# Tuning a minibinder against a cubilin CUB domain

The target is a CUB domain from rat cubilin, a receptor known for its role in vitamin B12 uptake.

Target sequence: CGGIYNESSGILRSPSYSYSNYPNNLYCVYSLHVRSSRVIIIRFNDFDVAPSNLCAHDFLEVFDGPSIGNRSLGKFCGSTRPQTVKSTNSSLTLLFKTDSSQTARGWKIFFRET

The 80-residue starting minibinder: GRMTRAEVERAARRILREIRRAGLIDAGLRQRFRLIADDFELVARGGDDLTDDDLLIIMLDLLDDLRDLRRDVRRARAAQ

Predicted structure:
């Protein structure tokens, strides 16, 4: 799961999206890269990640840069679609992590450079 | 692109009607149908900061999802 994406736009989906709930024990890293003069916008088309206090268990986290070491733009769980997220530079990293129990429908996002 | 937004919308609505007429007894297929249909209506109305090109990309993805669902509905019915 995860990968490196150098496209100017696209659709990303959690594992098993639309067929079954996402699997347990995931650690998926999605690295998005666009042209150096552009930034990245993410729209959450669908979002359902098992809720927990402070999203300590299952979550999708978005980082403003080329790695998970960059500033977090948000850590999300639950069934409410997050608001659009925008990077400050030309790279953005997503981490989808799931634990050994409780799963949900998953997520689908649209991204593009702007 | 090759398809206009109007053409994609018409194709998607035709598939939505086809699946609805088939009748969905499988709970998993019903849930998939509801999710795709709800997102399609949301996208068709437009959203915050989405260009016409953005909407077309998203709608083409939803059309592919509908084609996949139709195939799976047909397979499930043939297996009964």
């Amino acid at each position: 799961c995860g990968g490196i994406y150098n496209e100017s736009s696209g659709i990303l989906r959690s594992p098993s999206y639309s067929y079954s709930n996402y699997p347990n024990n995931l650690y998926c890293v999605y690295s998005l890269h666009v042209r150096s003069s552009r930034v990245i916008i993410i729209r959450f088309n669908d979002f359902d990640v098992a809720p927990s206090n402070l999203c300590a268990h299952d979550f999708l986290e978005v980082f403003d840069g080329p790695s998970i070491g960059n500033r977090s733009l948000g850590k999300f769980c639950g069934s409410t679609r997050p608001q659009t997220v925008k990077s400050t530079n030309s790279s953005l990293t997503l981490l989808f992590k799931t634990d050994s129990s409780q799963t949900a429908r998953g997520w689908k996002i649209f991204f593009r450079e702007t | 692109g090759r398809m206009t937004r109007a053409e994609v919308e018409r194709a998607a609505r035709r598939i939505l009607r086809e699946i609805r007429r088939a009748g969905l007894i499988d709970a998993g297929l019903r849930q998939r149908f509801r999710l795709i249909a709800d997102d399609f209506e949301l996208v068709a109305r437009g959203g915050d900061d989405l260009t016409d090109d953005d909407l077309l990309i998203i709608m083409l993805d939803l059309l592919d999802d509908l084609r996949d669902l139709r195939r799976d509905v047909r397979r499930a019915r043939a297996a009964q």

The site spans strands where the target's basic Arg13, Arg43, Lys108 and Arg112 accompany hydrophobic Ile11 and Phe110. Its loops add Tyr17 through Asn21, Arg81 and Arg105.

All structures and binding effects here are computed, not measured. Each step mutates the parent, meaning the best design so far.

## Step 1: R32K

Q: Consider R32K. Does it raise, lower or preserve predicted binding?

A: Lowers it. In helix 2, the binder's Arg32 rests against target Ser18 and Tyr19, while the lysine variant has no reliable placement. Lysine keeps the charge, so arginine's reach or flat guanidinium group may be what matters.

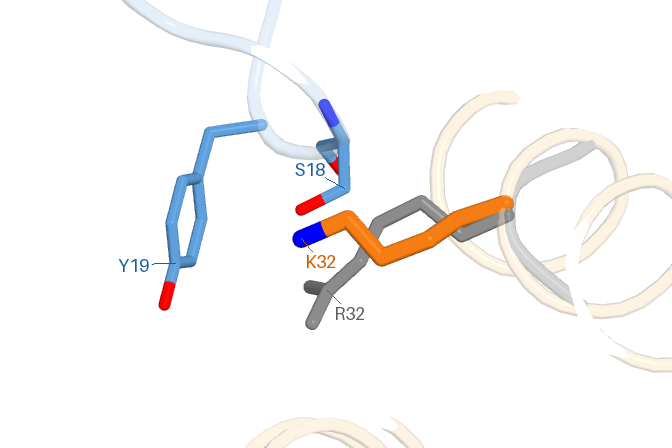
R32K overlaid on the parent's pose, with the old side chain gray, the new one orange, and target Ser18 and Tyr19 blue. Dashes in these pictures mark polar contacts in a single prediction; only those that persist from model to model count as bonds in the text.

## Step 2: L50D

Q: True or false: L50D would outperform the parent in binding.

A: False, it is predicted to underperform. The binder's loop residue Leu50 lies against target Arg43 and Phe110. With aspartate the pose becomes uncertain, probably because a short, charged side chain covers an aromatic ring poorly.

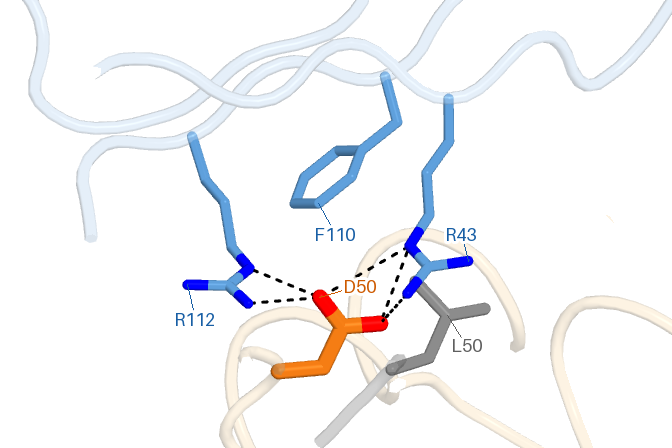
L50D beside target Arg43, Phe110 and Arg112.

## Step 3: D39E

Q: Does D39E weaken or strengthen predicted binding?

A: Strengthens it greatly. Asp39, in the binder's helix 2, only grazes the target. Glu39 hydrogen-bonds to target Asn45 and forms a salt bridge with Lys108, packing against both. One extra methylene apparently brings the charge within reach. Binder Leu35 also gains contact with target Ser18. D39E is carried forward.

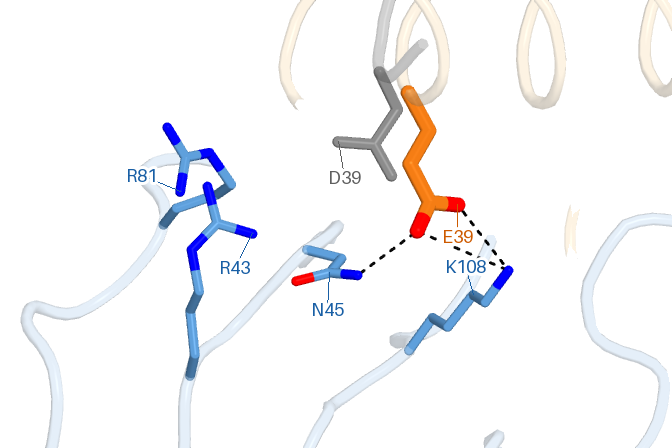
D39E among target Arg43, Asn45, Arg81 and Lys108.

## Step 4: D49Q

Q: Would D49Q tighten or loosen the modelled grip?

A: Loosen it sharply. The binder's loop residue Asp49 makes a backbone hydrogen bond to target Arg112, and the variant cannot be placed reliably. Glutamine has the same backbone atoms, so that contact does not explain the loss.

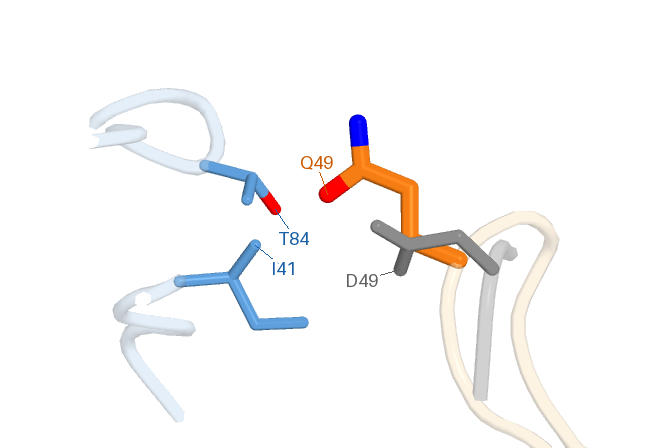
D49Q overlaid on the parent's pose, with target Ile41 and Thr84.

## Step 5: R32L+L35R+D54W

Q: What does R32L+L35R+D54W do to the complex's predicted strength?

A: Weakens it greatly, leaving no dependable pose. In the parent, Arg32 hydrogen-bonds to target Tyr19, Leu35 touches target Ser18 and Arg105, and helix 3's Asp54 pairs with target Arg112. Lost polar bonds and repulsion near Arg105 could both contribute.

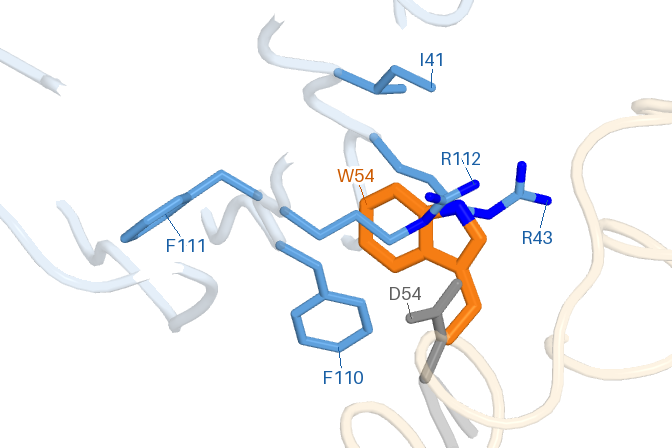
D54W near target Arg43, Phe110 and Arg112.

## Step 6: L50V+L62R+D65L

Q: Consider L50V+L62R+D65L. Does predicted binding rise, fall or hold?

A: It falls steeply, and the binder's position is unresolved. Valine shortens binder Leu50, Arg62 adds positive charge near target Lys108, and Leu65 cannot keep Asp65's salt bridges to target Arg13 and Lys108. Any of these could hurt.

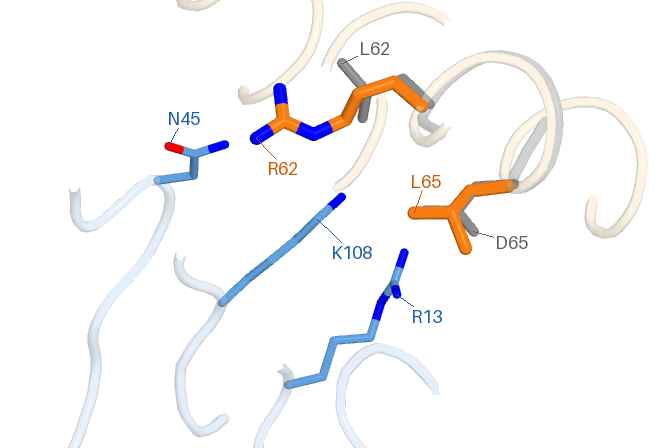
L62R+D65L overlaid on the parent's pose, with target Arg13, Asn45 and Lys108.

## Step 7: I57K

Q: True or false: I57K would bind better than the parent.

A: False, the prediction is roughly a tie. In the binder's helix 3, Ile57 touches target Phe110, whereas Lys57 lies against target Ser9. This position may be peripheral enough to accommodate a flexible, charged chain. The parent keeps isoleucine.

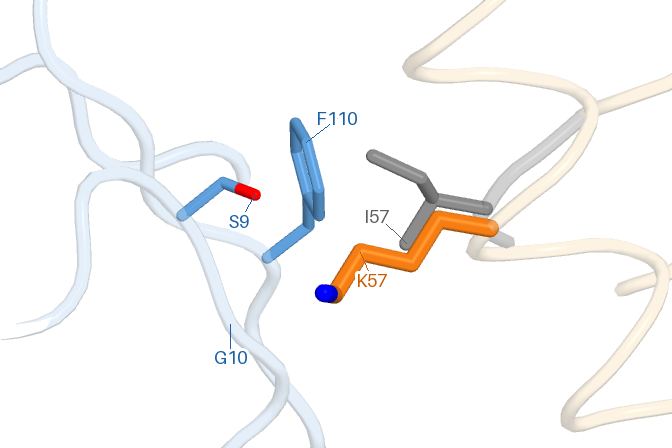
I57K beside target Ser9, Gly10 and Phe110.

## Step 8: D49L+L50Y+D61L

Q: Does D49L+L50Y+D61L weaken or strengthen computed binding?

A: Weakens it severely, with no convincing arrangement of the complex. The binder's loop loses an acid and gains bulk, while Leu61 cannot replace Asp61's salt bridges to target Arg13 and Lys108. Their separate costs are unknown.

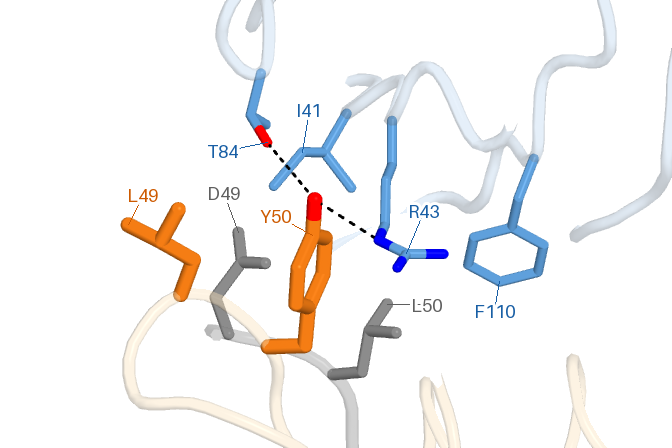
D49L+L50Y near target Ile41, Arg43, Thr84 and Phe110.

## Step 9: R32F+T51E+D54W

Q: Would R32F+T51E+D54W tighten or loosen the predicted grip?

A: Loosen it greatly, and no clear pose emerges. The binder's loop residue Thr51 only brushes target Arg112, so losing the polar contacts of binder Arg32 and Asp54 seems the likelier cause.

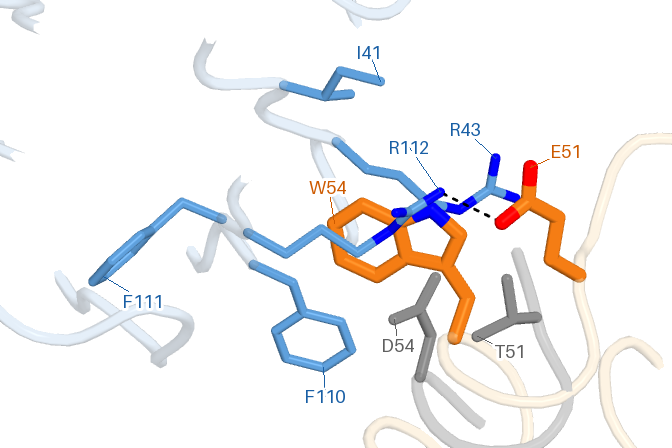
T51E+D54W near target Arg43, Phe110 and Arg112.

## Step 10: D54W

Q: What does D54W alone do to the modelled complex?

A: Weakens it drastically. Binder Asp54 sits against target Phe110 and forms a salt bridge with Arg112. Tryptophan leaves the placement in doubt, plausibly through lost charge and added bulk. This mutation could suffice to explain steps 5 and 9.

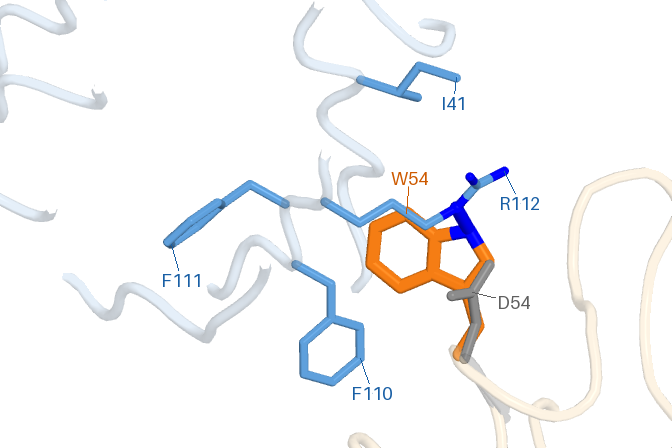
D54W beside target Ile41, Phe110, Phe111 and Arg112.

## Step 11: R32A

Q: Consider R32A. Does it raise, lower or preserve expected binding?

A: Lowers it greatly. Binder Ala32 still touches target Tyr19 but loses the hydrogen bond to it and the contact with Ser18. A new hydrogen bond from binder Asp72 to that tyrosine apparently cannot compensate.

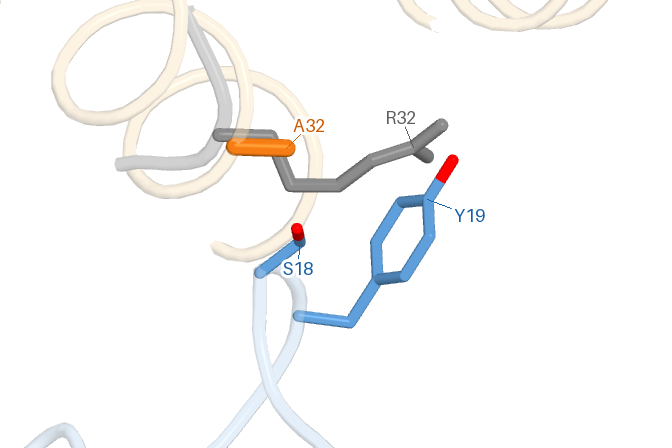
R32A beside target Ser18 and Tyr19.

## Step 12: L50F+D54G+I57V

Q: True or false: L50F+D54G+I57V would outperform the parent.

A: False, predicted binding is far poorer, with no trustworthy pose. All three original binder residues touch target Phe110. Glycine also removes the acid that pairs with target Arg112 and may destabilize helix 3.

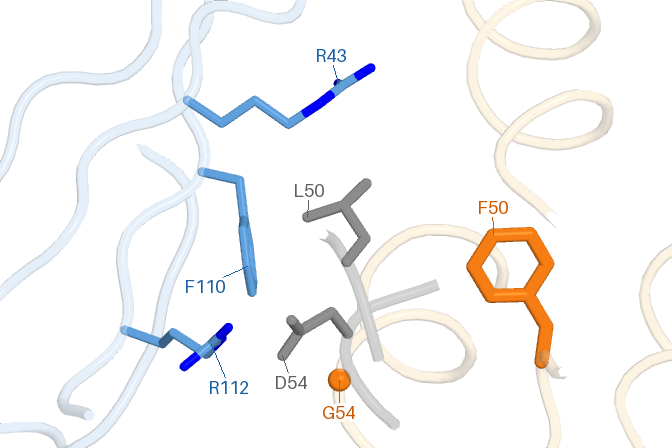
L50F+D54G overlaid on the parent's pose, with target Arg43, Phe110 and Arg112.

## Step 13: I58L+D61E+D65E

Q: Does I58L+D61E+D65E weaken or strengthen predicted binding?

A: Weakens it greatly. In the binder's helix 3, Leu58 touches target Ile11 as well as Phe110, and Glu65 keeps its salt bridges. Binder Leu42 also gains contact with target Asn45. However, binder Glu61 loses the bridge to target Lys108 while retaining Arg13, a possible source of the drop.

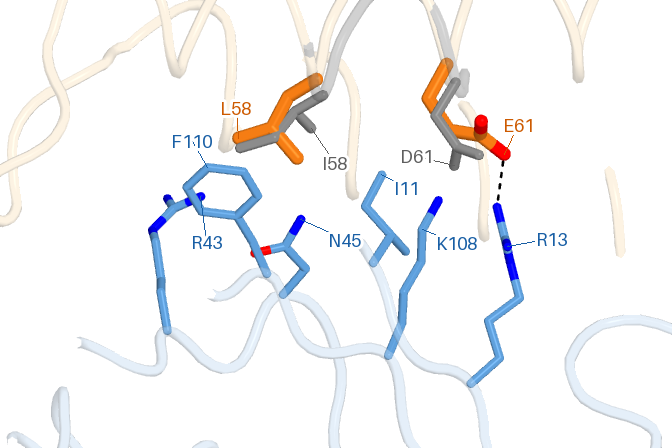
I58L+D61E near target Ile11, Arg13, Lys108 and Phe110.

## Step 14: E39L+D49M+L50Q

Q: Would E39L+D49M+L50Q tighten or loosen the computed grip?

A: Loosen it sharply, leaving the geometry uncertain. Binder Leu39 cannot form glutamate's bonds to target Asn45 and Lys108, and the other mutations alter loop positions already seen to be sensitive. The blame may be shared.

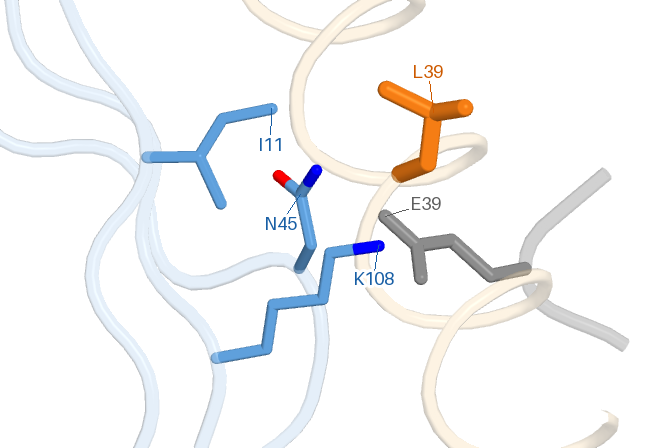
E39L overlaid on the parent's pose, with target Ile11, Asn45 and Lys108.

## Step 15: L35I

Q: What does L35I do to the complex's predicted strength?

A: Strengthens it. Ile35, in the binder's helix 2, keeps leucine's contacts with target Ser18 and Arg105 and adds Tyr17. Branching closer to the backbone seems to fit these loops better. L35I joins D39E in the parent.

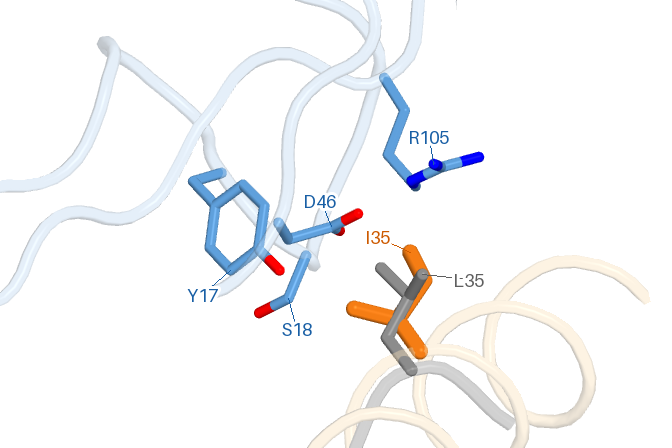
L35I among target Tyr17, Ser18, Asp46 and Arg105.

## Step 16: L42D+I58L+D65E

Q: Consider L42D+I58L+D65E. Does it raise, lower or preserve predicted binding?

A: Roughly preserves it, so the parent stays. In helix 2, binder Asp42 trades leucine's packing against target Arg81 for salt bridges with Arg43 and Arg81. Binder Leu58 and Glu65 repeat their contacts from step 13. That casts suspicion on D61E there, although gains and losses could be cancelling here.

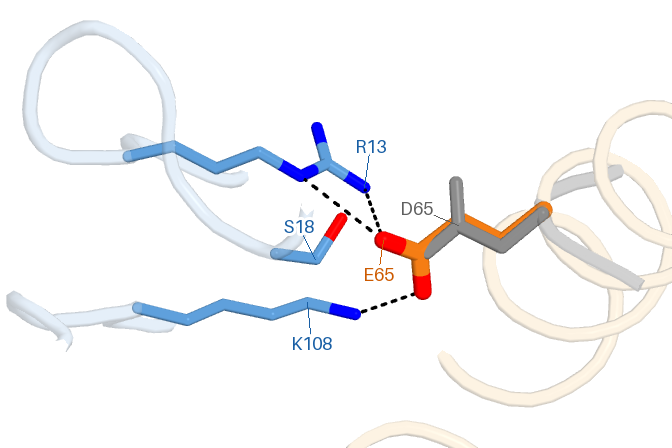
D65E near target Arg13, Ser18 and Lys108.

## Step 17: Q31R+L42D+D48N

Q: True or false: Q31R+L42D+D48N would outperform the parent.

A: True, it is predicted to bind better, and all three mutations are kept. In the binder's helix 2, Arg31 hydrogen-bonds to target Asn21, where glutamine had no lasting contact. Binder Asp42 again bridges target Arg43 and Arg81, while loop position 48 makes no consistent contact in either form. The new bonds plausibly help, but no mutation is tested alone.

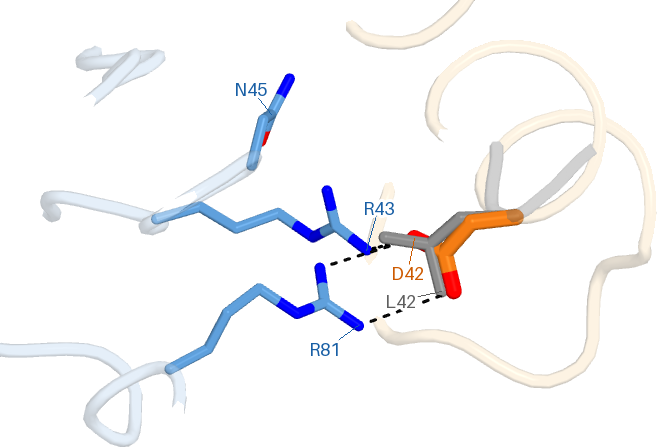
L42D beside target Arg43, Asn45 and Arg81.

## What this target wants

The best design carries Q31R+L35I+D39E+L42D+D48N. Its interface is confidently modelled, and its predicted binding far exceeds that of the start.

Final sequence: GRMTRAEVERAARRILREIRRAGLIDAGLRRRFRIIADEFEDVARGGNDLTDDDLLIIMLDLLDDLRDLRRDVRRARAAQ

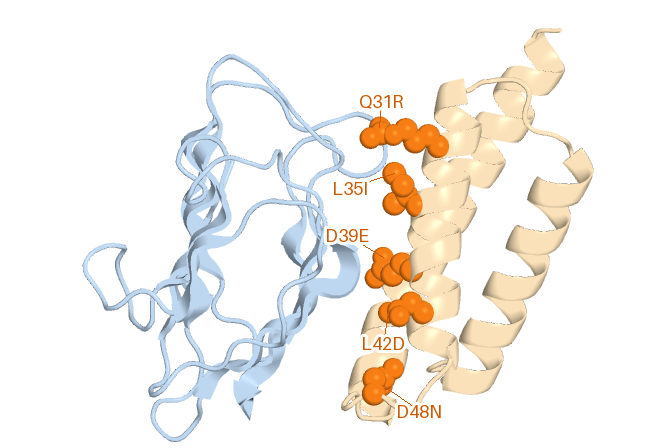
The final complex, with the target pale blue, the binder pale orange and side chains that differ from the start as orange spheres.

The predictions favor binder acids that meet the target's basic residues at the right distance: Glu39 for Lys108 and nearby Asn45, Asp54 for Arg112, Asp61 and Asp65 for Arg13 and Lys108, and possibly Asp42 for Arg43 and Arg81. Glutamate beats aspartate at position 39, while position 61 may prefer the shorter acid.

They also favor hydrophobic cover for target Phe110 from binder Leu50, Ile57 and Ile58, though position 57 tolerates lysine. Facing the target's Tyr17 to Asn21 loop, the preferred binder residues are Arg32, Ile35 and perhaps Arg31.

In the binder, the predictions argue against shortening Arg32, putting an acid at position 50, swapping Asp54 for a bulky aromatic, or replacing Asp49, even though its contacts leave that sensitivity unexplained.